# Two helices against a loop-rich face of a phospholipid-binding protein

The target is a phospholipid-binding protein of the PBP family, from the Terrabacteria group.

Target sequence: MNSPQAAQFTLSSDCIDDDGRFRTRYTGRGEDVSPELRLHGLDARAKTLAVALEDLTHPLFGTMAHWVAWNIPAGELIPEAIRPGRISPGTGIVQGTAYGLHRYRGPKPPRGTTHTYRFTVYALDTVLRLSDRSRLPGLKRAIAGHVLQQAELFGTYESCLRPRRPGA

Starting binder, the first reference: GLTIKELFDLAEKFILDGFPIVKNNPENRAFVKEDFSEFREEVKKVEDREEQKQLLMDLYAERVDKLEALEKKANQ

Backbone model:
């Protein structure tokens, strides 16, 4: 049995390798699909999850949202490859506006540069009634007072000056 | 009506020319141009013209909000 520490809510994913780098599948240099995200120590009161991906090193904007989603059914797993679109049929997952899109847009820094990205997952005690056009600041306002837990996962991605050879 | 391409060109031009932090900085102009170039490719995947316009409006509003905040901070 794990420690009862409140800080035990954590986030992990195979999209980040042992060196802390995004695997290319989950980036704009590959298939650009949303990764599976695994939650550890989720509060039993959680009803929904919200997630954001942010580029922390955007050269002009500083921090730029790449993905924002909410009303994900509470559970230990956020599934891989959430389909593009505002509202997922069947599940009710909402993907708001990030990077001008309603889908995961993974890392794609300029060639020859490395950027740092952060996933944040919020465990919420409610289902949100938030417009599917909302951006990350709107999500943060809507979840105020409803966040049971929050966890972060950091990763980097380097866009090589030349495309990597297949299979390498 | 303007075409989707013309709307993108107009929105990009307003950002490139309407914010000193972008207009007067070649590196920042390049970042904006790259940003719009990628989004143009993304919007081609959407069939519905009204949805294409809404995606452009969302992109534009997000960039403008960020740029206004950056310029406000720079003027303090």
């Amino acid at each position: 049995m794990n420690s009862p520490q409140a800080a035990q809510f954590t986030l992990s994913s195979d999209c980040i390798d042992d060196d802390g780098r995004f695997r290319t599948r989950y980036t704009g240099r590959g298939e650009d699909v949303s990764p599976e995200l695994r939650l550890h120590g989720l509060d039993a009161r959680a009803k929904t999850l919200a997630v954001a991906l942010e580029d922390l090193t955007h050269p002009l904007f500083g921090t730029m949202a790449h993905w924002v989603a909410w009303n994900i059914p509470a559970g230990e797993l956020i599934p891989e490859a959430i389909r593009p679109g505002r509202i997922s049929p069947g599940t009710g997952i909402v993907q708001g506006t990030a990077y001008g899109l309603h889908r995961y847009r993974g890392p794609k820094p300029p060639r020859g540069t490395t950027h740092t990205y952060r996933f944040t997952v919020y465990a919420l005690d409610t289902v949100l009634r938030l417009s599917d056009r909302s951006r990350l600041p709107g999500l943060k306002r809507a979840i105020a007072g409803h966040v049971l837990q929050q966890a972060e996962l950091f990763g980097t991605y380097e866009s090589c000056l030349r495309p990597r050879r297949p299979g390498a | 009506g303007l075409t989707i391409k013309e709307l993108f060109d107009l929105a990009e031009k307003f950002i490139l020319d309407g914010f000193p932090i972008v207009k007067n900085n070649p590196e920042n102009r390049a970042f904006v141009k790259e940003d719009f170039s990628e989004f143009r490719e993304e919007v081609k995947k959407v069939e519905d013209r009204e949805e294409q316009k809404q995606l452009l409006m969302d992109l534009y509003a997000e960039r403008v909000d960020k740029l206004e905040a950056l310029e406000k901070k720079a003027n303090q």

The structures here are computed, and so is the direction of every change in binding; no measurement has confirmed either.

## Helix 3 beside the Y99–L101 loop

The first design carries E34L, D35N and F39M on the binder's helix 3, and D65A on helix 4. It is expected to be a weaker binder, so the reference stays. In the reference, E34 only grazes the target's P110, D35 hydrogen-bonds to Y99, F39 rests on G100 and L101, and D65 forms a salt bridge with R135. The edited design has no dependable modelled pose, so its new contacts cannot be read. Losing the negative charge opposite R135 is a plausible cost, but the edits cannot be separated.

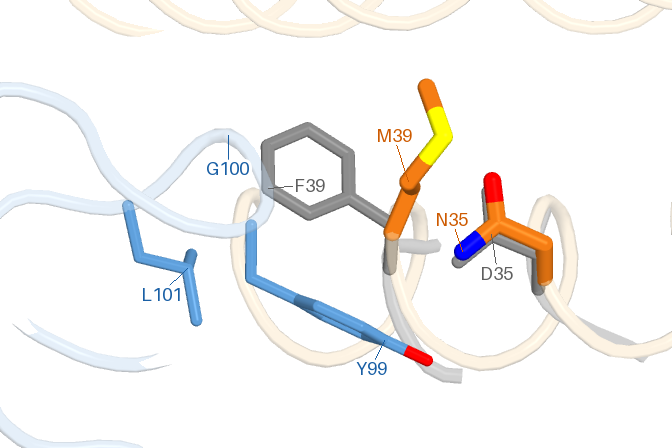
F39M and D35N laid onto the earlier design's pose, near target residues Y99, G100 and L101; the old side chains are gray, the new ones orange and the target's residues blue. These views use one predicted model apiece and draw its polar contacts as dashes; some don't hold up in repeat predictions, and the text doesn't count them.

The next design combines D35F, E38L and F39L on helix 3 with E51V at the start of helix 4. It too is expected to be a weaker binder than the reference, which is kept. E38 pairs with the target's R105 and K108, and E51 with R86; leucine and valine cannot replace those charge pairs, which probably hurts. The pose is again unreliable, and the share of each edit stays open.

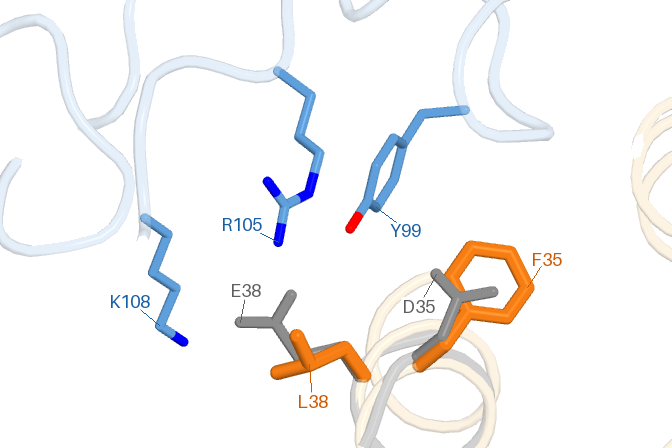
E38L and D35F laid onto the earlier design's pose, with target residues Y99, R105 and K108.

F39L then appears alone. This design is expected to bind about as well as the reference, which does not change. F39 lies against G100 and L101 in the target loop. Leucine is smaller and lacks the ring but is still apolar, which may be why little is lost. No trustworthy pose shows where it settles.

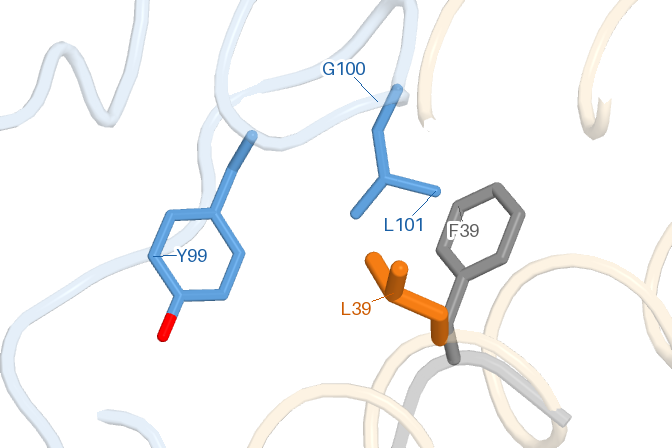
F39L laid onto the earlier design's pose, with target residues Y99, G100 and L101.

D35F is also tested alone, and this design is expected to be a weaker binder; the reference stands. The edit removes the aspartate that hydrogen-bonds to Y99 and puts a much larger aromatic ring in its place. That bulk may be hard to fit here, though without a confident pose the contacts cannot confirm it.

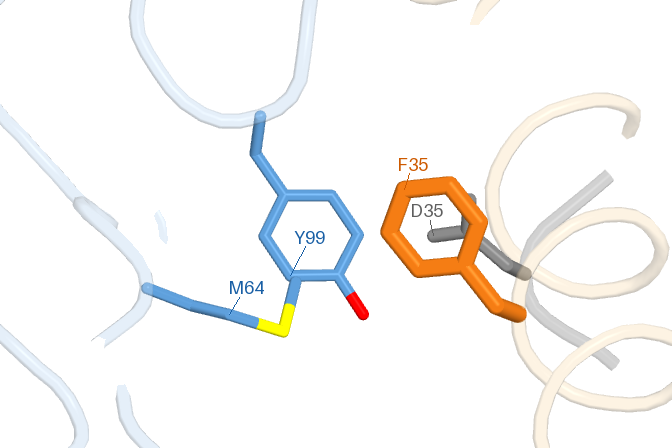
D35F, with target residues M64 and Y99.

## The middle of helix 4

One design makes the single edit L55M, midway along helix 4. It is expected to be a far stronger binder and becomes the new reference. L55 has only slight contact with R86, G100 and H102; M55 has equally light contact with G100 and L101. Both side chains are apolar, and methionine is the longer and more flexible. Contacts this faint do not account for so large a predicted gain.

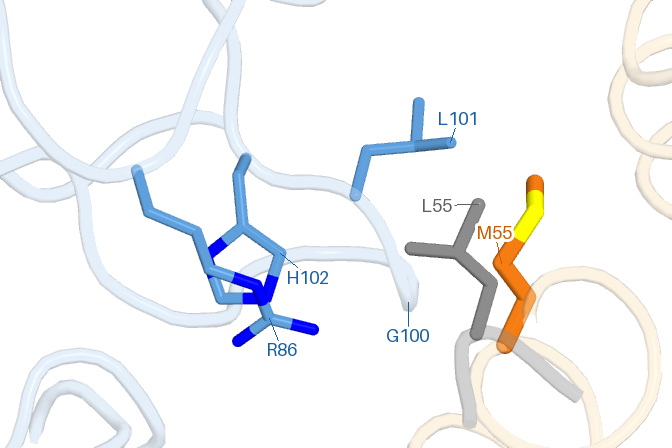
L55M, with target residues R86, G100, L101 and H102.

The neighboring edit, L56V, gives a design that is expected to be a weaker binder, so M55 remains in an otherwise unchanged reference. Neither L56 nor V56 has a lasting contact with the target, so the interface offers no explanation. Valine is smaller, and the effect may lie within the binder itself.

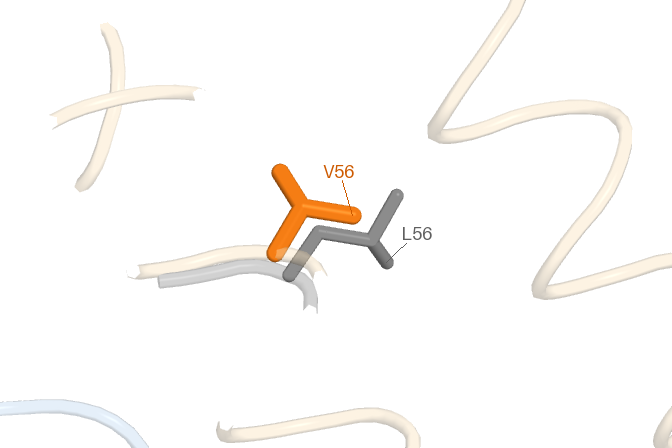
L56V, with no target residue close enough to be drawn.

## Both helices, from L60 to Y99

The next design joins N28Y and D35V on helix 3 with R63M and V64A on helix 4. It is expected to be a far stronger binder, and all four edits pass into the reference. Y28 keeps the contact N28 had with the target's L60. At 35, the hydrogen bond to Y99 gives way to valine resting on the same tyrosine. R63 sat against F61 and M64, while M63 only lightly meets F61; position 64 has no steady target contact before or after.

Elsewhere, F39 now reaches L101, M55 settles on L101, and E51 pairs with R86, while D58 loses T97. A compact apolar side chain at 35 may suit the ring of Y99 better than the bulky phenylalanine did, but the gain belongs to the set, not to any one edit.

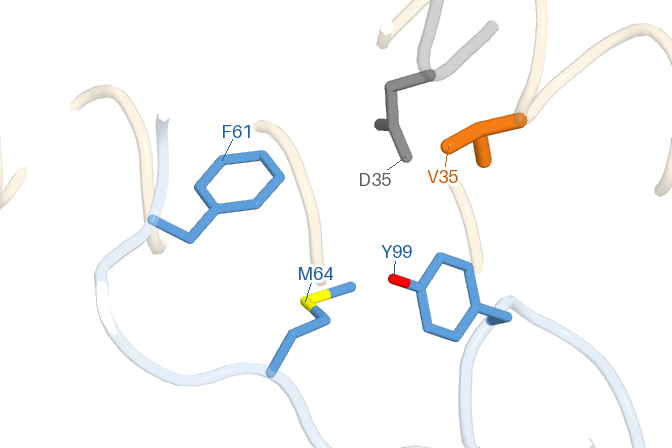
D35V, with target residues F61, M64 and Y99.

## The H58–L60 loop and the basic patch

F31Y, near the start of helix 3, defines the next design, which is expected to be a far weaker binder. The reference is unchanged. Both F31 and Y31 lie on the target's P59, but around the tyrosine M55 loses L101 and L70 loses L60 and F61, while D58 regains T97. The added hydroxyl may be poorly placed in a largely apolar contact.

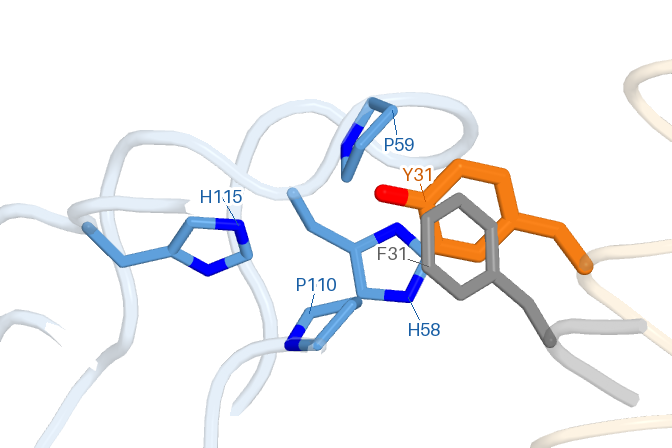
F31Y, with target residues H58, P59, P110 and H115.

E38D shortens an acidic side chain farther along helix 3. The design is expected to be a stronger binder and becomes the reference. Glutamate and aspartate both form salt bridges with R105 and K108, so the charge pairing survives on a shorter side chain. M63 gains contact with F61 as L70 loses it. These small shifts do not clearly explain the improvement.

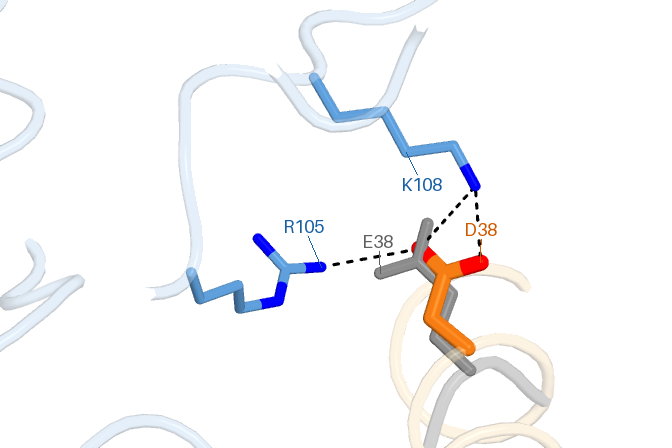
E38D, with target residues R105 and K108.

F31Y is tried again, now beside D38. It is once more expected to be a far weaker binder, and the reference holds. Here F31 touches H58, P59, L60 and P110. Y31 gains hydrogen bonds to H58 and Y99, but its packing shrinks to H58 alone. The new polar contacts apparently do not repay the lost apolar ones.

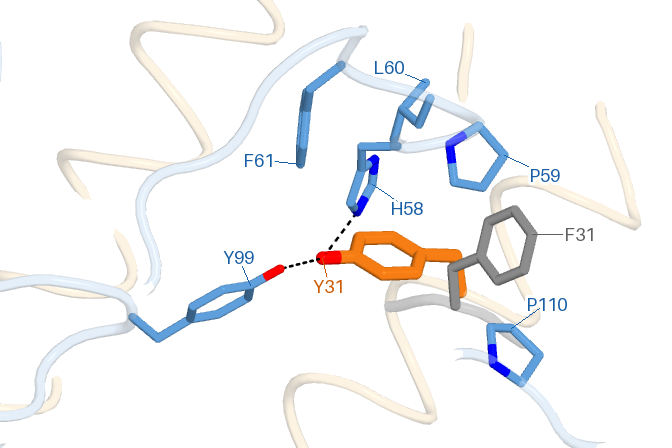
F31Y, with target residues H58, P59, L60, F61, Y99 and P110.

## Positions 59 and 31

L59H alters helix 4 where it lies on Y99. This design is expected to be a far weaker binder, and L59 remains in the reference. H59 hydrogen-bonds to the backbone of Y99 and touches both Y99 and G100, yet M55 loses its hold on L101. The extra local contacts do not make up for replacing leucine, perhaps because the new side chain disturbs the packing around it.

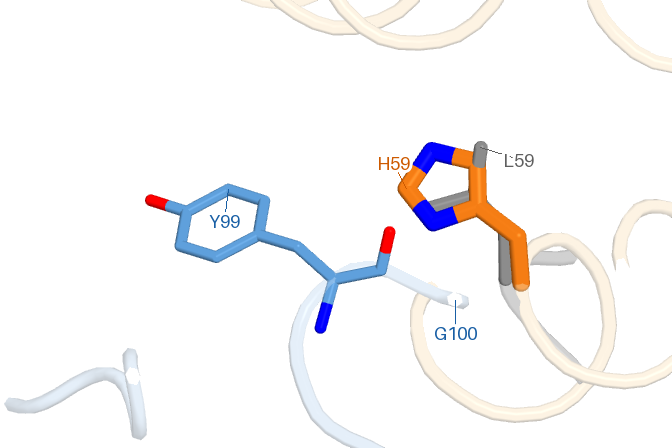
L59H, with target residues Y99 and G100.

With F31M, the design is expected to bind about as well as the reference, which is retained. M31 keeps P59 but no longer packs against H58, L60 or P110. Methionine is flexible and apolar, which may offset the smaller contact area; unlike tyrosine, it brings no hydroxyl.

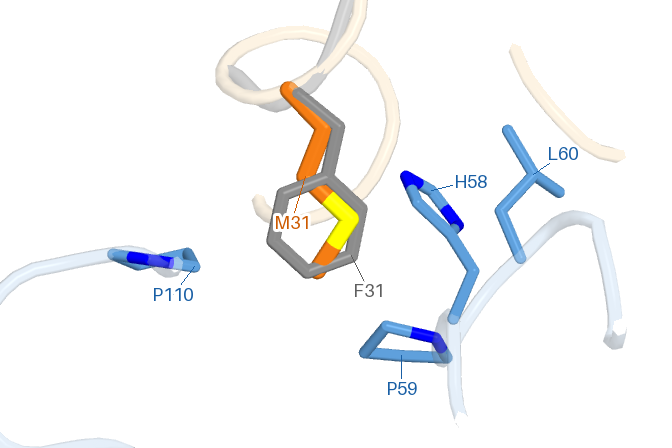
F31M, with target residues H58, P59, L60 and P110.

## Three helices at once

The next design puts I21Y on helix 2, F39H on helix 3, and E51R and L59Y on helix 4. It is expected to be a far weaker binder, so none of the four is carried forward. Some contacts grow: Y21 packs against L60, which I21 only brushed; H39 keeps G100 and L101 and hydrogen-bonds to the backbone of Y99 and G100; Y59 covers Y99 and G100; and Y28 gains packing on P59 and a hydrogen bond to its backbone.

Against that, M55 loses L101, and E51's salt bridge with R86 disappears, with R51 finding no steady partner. Setting a positive charge near the target's arginine is a likely penalty, though the blame cannot be divided.

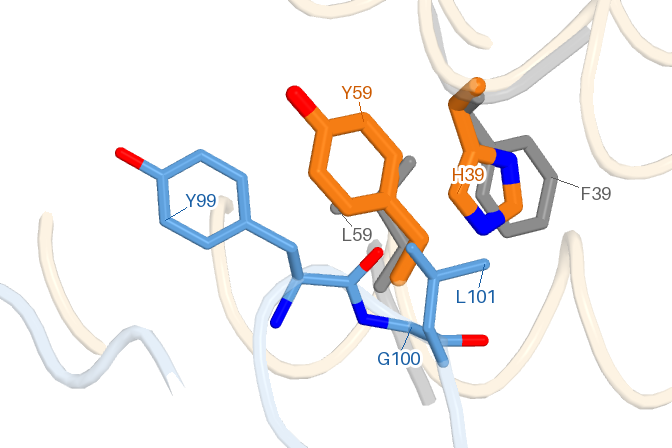
F39H and L59Y, with target residues Y99, G100 and L101.

Another design combines F31L and F39Y on helix 3 with Q54M and K66Q on helix 4. This one is also expected to be a far weaker binder, and the reference stays. L31 keeps P59 and L60 but gives up H58 and P110. Y39 adds Y99 to its packing and hydrogen-bonds to the backbone of A98 and Y99. M54 stays on R133 but loses the hydrogen bond to R86. Q66 gains one to Y99, keeps its bond to the backbone of T63, and leaves M64.

Around them, V35 separates from Y99 and M55 from L101, while E62 trades M64 for Y99. The lost apolar contacts may outweigh the added polar ones, but no single edit can be held responsible.

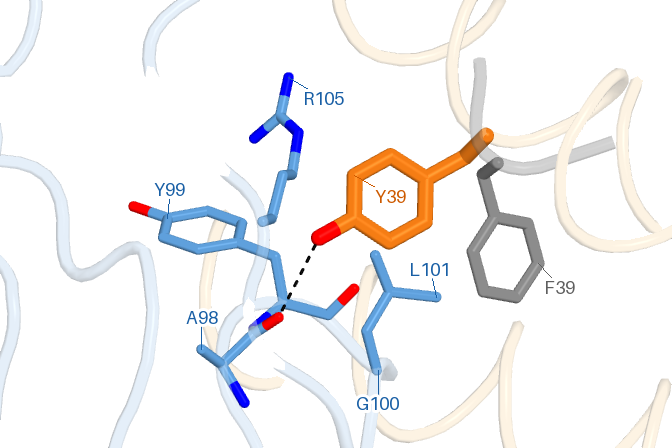
F39Y, with target residues A98, Y99, G100, L101 and R105.

## Helix 4 between L60 and Y99

L67F enlarges an apolar side chain near the end of helix 4. The design is expected to match the reference closely, and the reference is kept. L67 touches L60 and F61; F67 keeps only F61. F31 moves from P59 to F61, L70 gains F61, and M63 loses it. One apolar group replaces another, and the exchanges seem to balance.

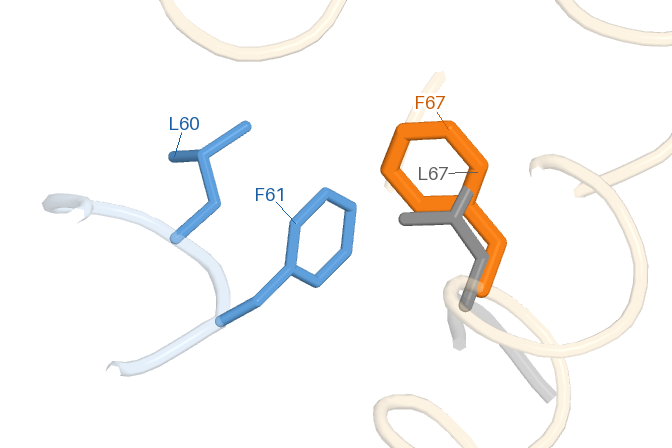
L67F, with target residues L60 and F61.

L59I returns to the residue over Y99. It is expected to be a far weaker binder, leaving the reference as it was. I59 touches Y99 and G100, one residue more than L59, but M55 again loses L101. Isoleucine is as apolar as leucine and equal in size, so polarity cannot be the explanation; its different branching may be.

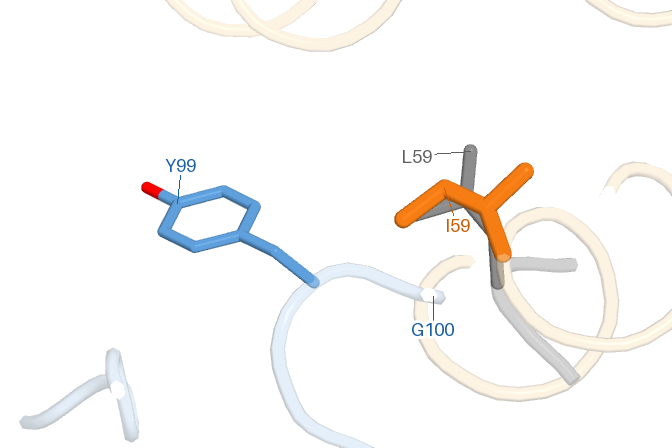
L59I, with target residues Y99 and G100.

## The resulting complex

The best design is the reference set by E38D. It also carries L55M, N28Y, D35V, R63M and V64A, and it is expected to be a far stronger binder than the starting one.

Best design: GLTIKELFDLAEKFILDGFPIVKNNPEYRAFVKEVFSDFREEVKKVEDREEQKQMLMDLYAEMADKLEALEKKANQ

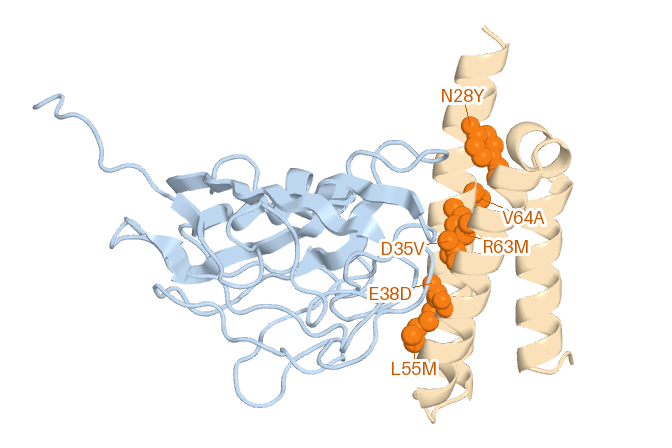
The whole complex, target pale blue and binder pale orange, with the side chains that differ from the start shown as orange spheres.

## What this target wants from a binder

The predictions favor two helices that set apolar side chains on the target's loops and acidic ones against its arginines and lysine. Position 31 calls for an apolar side chain over H58–L60 and P110: phenylalanine and methionine come out alike, while tyrosine is far weaker both times. Position 67 accepts leucine or phenylalanine beside F61.

Position 59 is strict. Leucine is favored over Y99, and both histidine and isoleucine cost a great deal, even though they touch more of the loop. Methionine is strongly favored at 55. Its contact with L101 vanishes in most of the far weaker designs, so it may be a sign of a well-seated interface, though not a proven cause. At 39, phenylalanine serves well and leucine did equally well in the starting design; histidine, tyrosine and methionine appear only in mixed designs that lose.

At 35, phenylalanine is disfavored, while valine belongs to a winning set with Y28, M63 and A64, whose separate shares are unknown. Position 56 favors leucine over valine despite touching nothing on the target.

For charge, aspartate at 38 is preferred to glutamate opposite R105 and K108. Acids at 51 and 65 face R86 and R135, and the designs that remove them are predicted to be weaker, always with other edits present. E42, D58 and E62 also lie near arginines but are untested, as is K45, whose positive charge sits close to R103.

What to avoid is a hydroxyl at 31, any swap of L59 made just to gain contacts, and, more tentatively, the loss of acids that face the target's basic residues. Added hydrogen bonds are no guarantee of a better prediction here: several far weaker designs have them.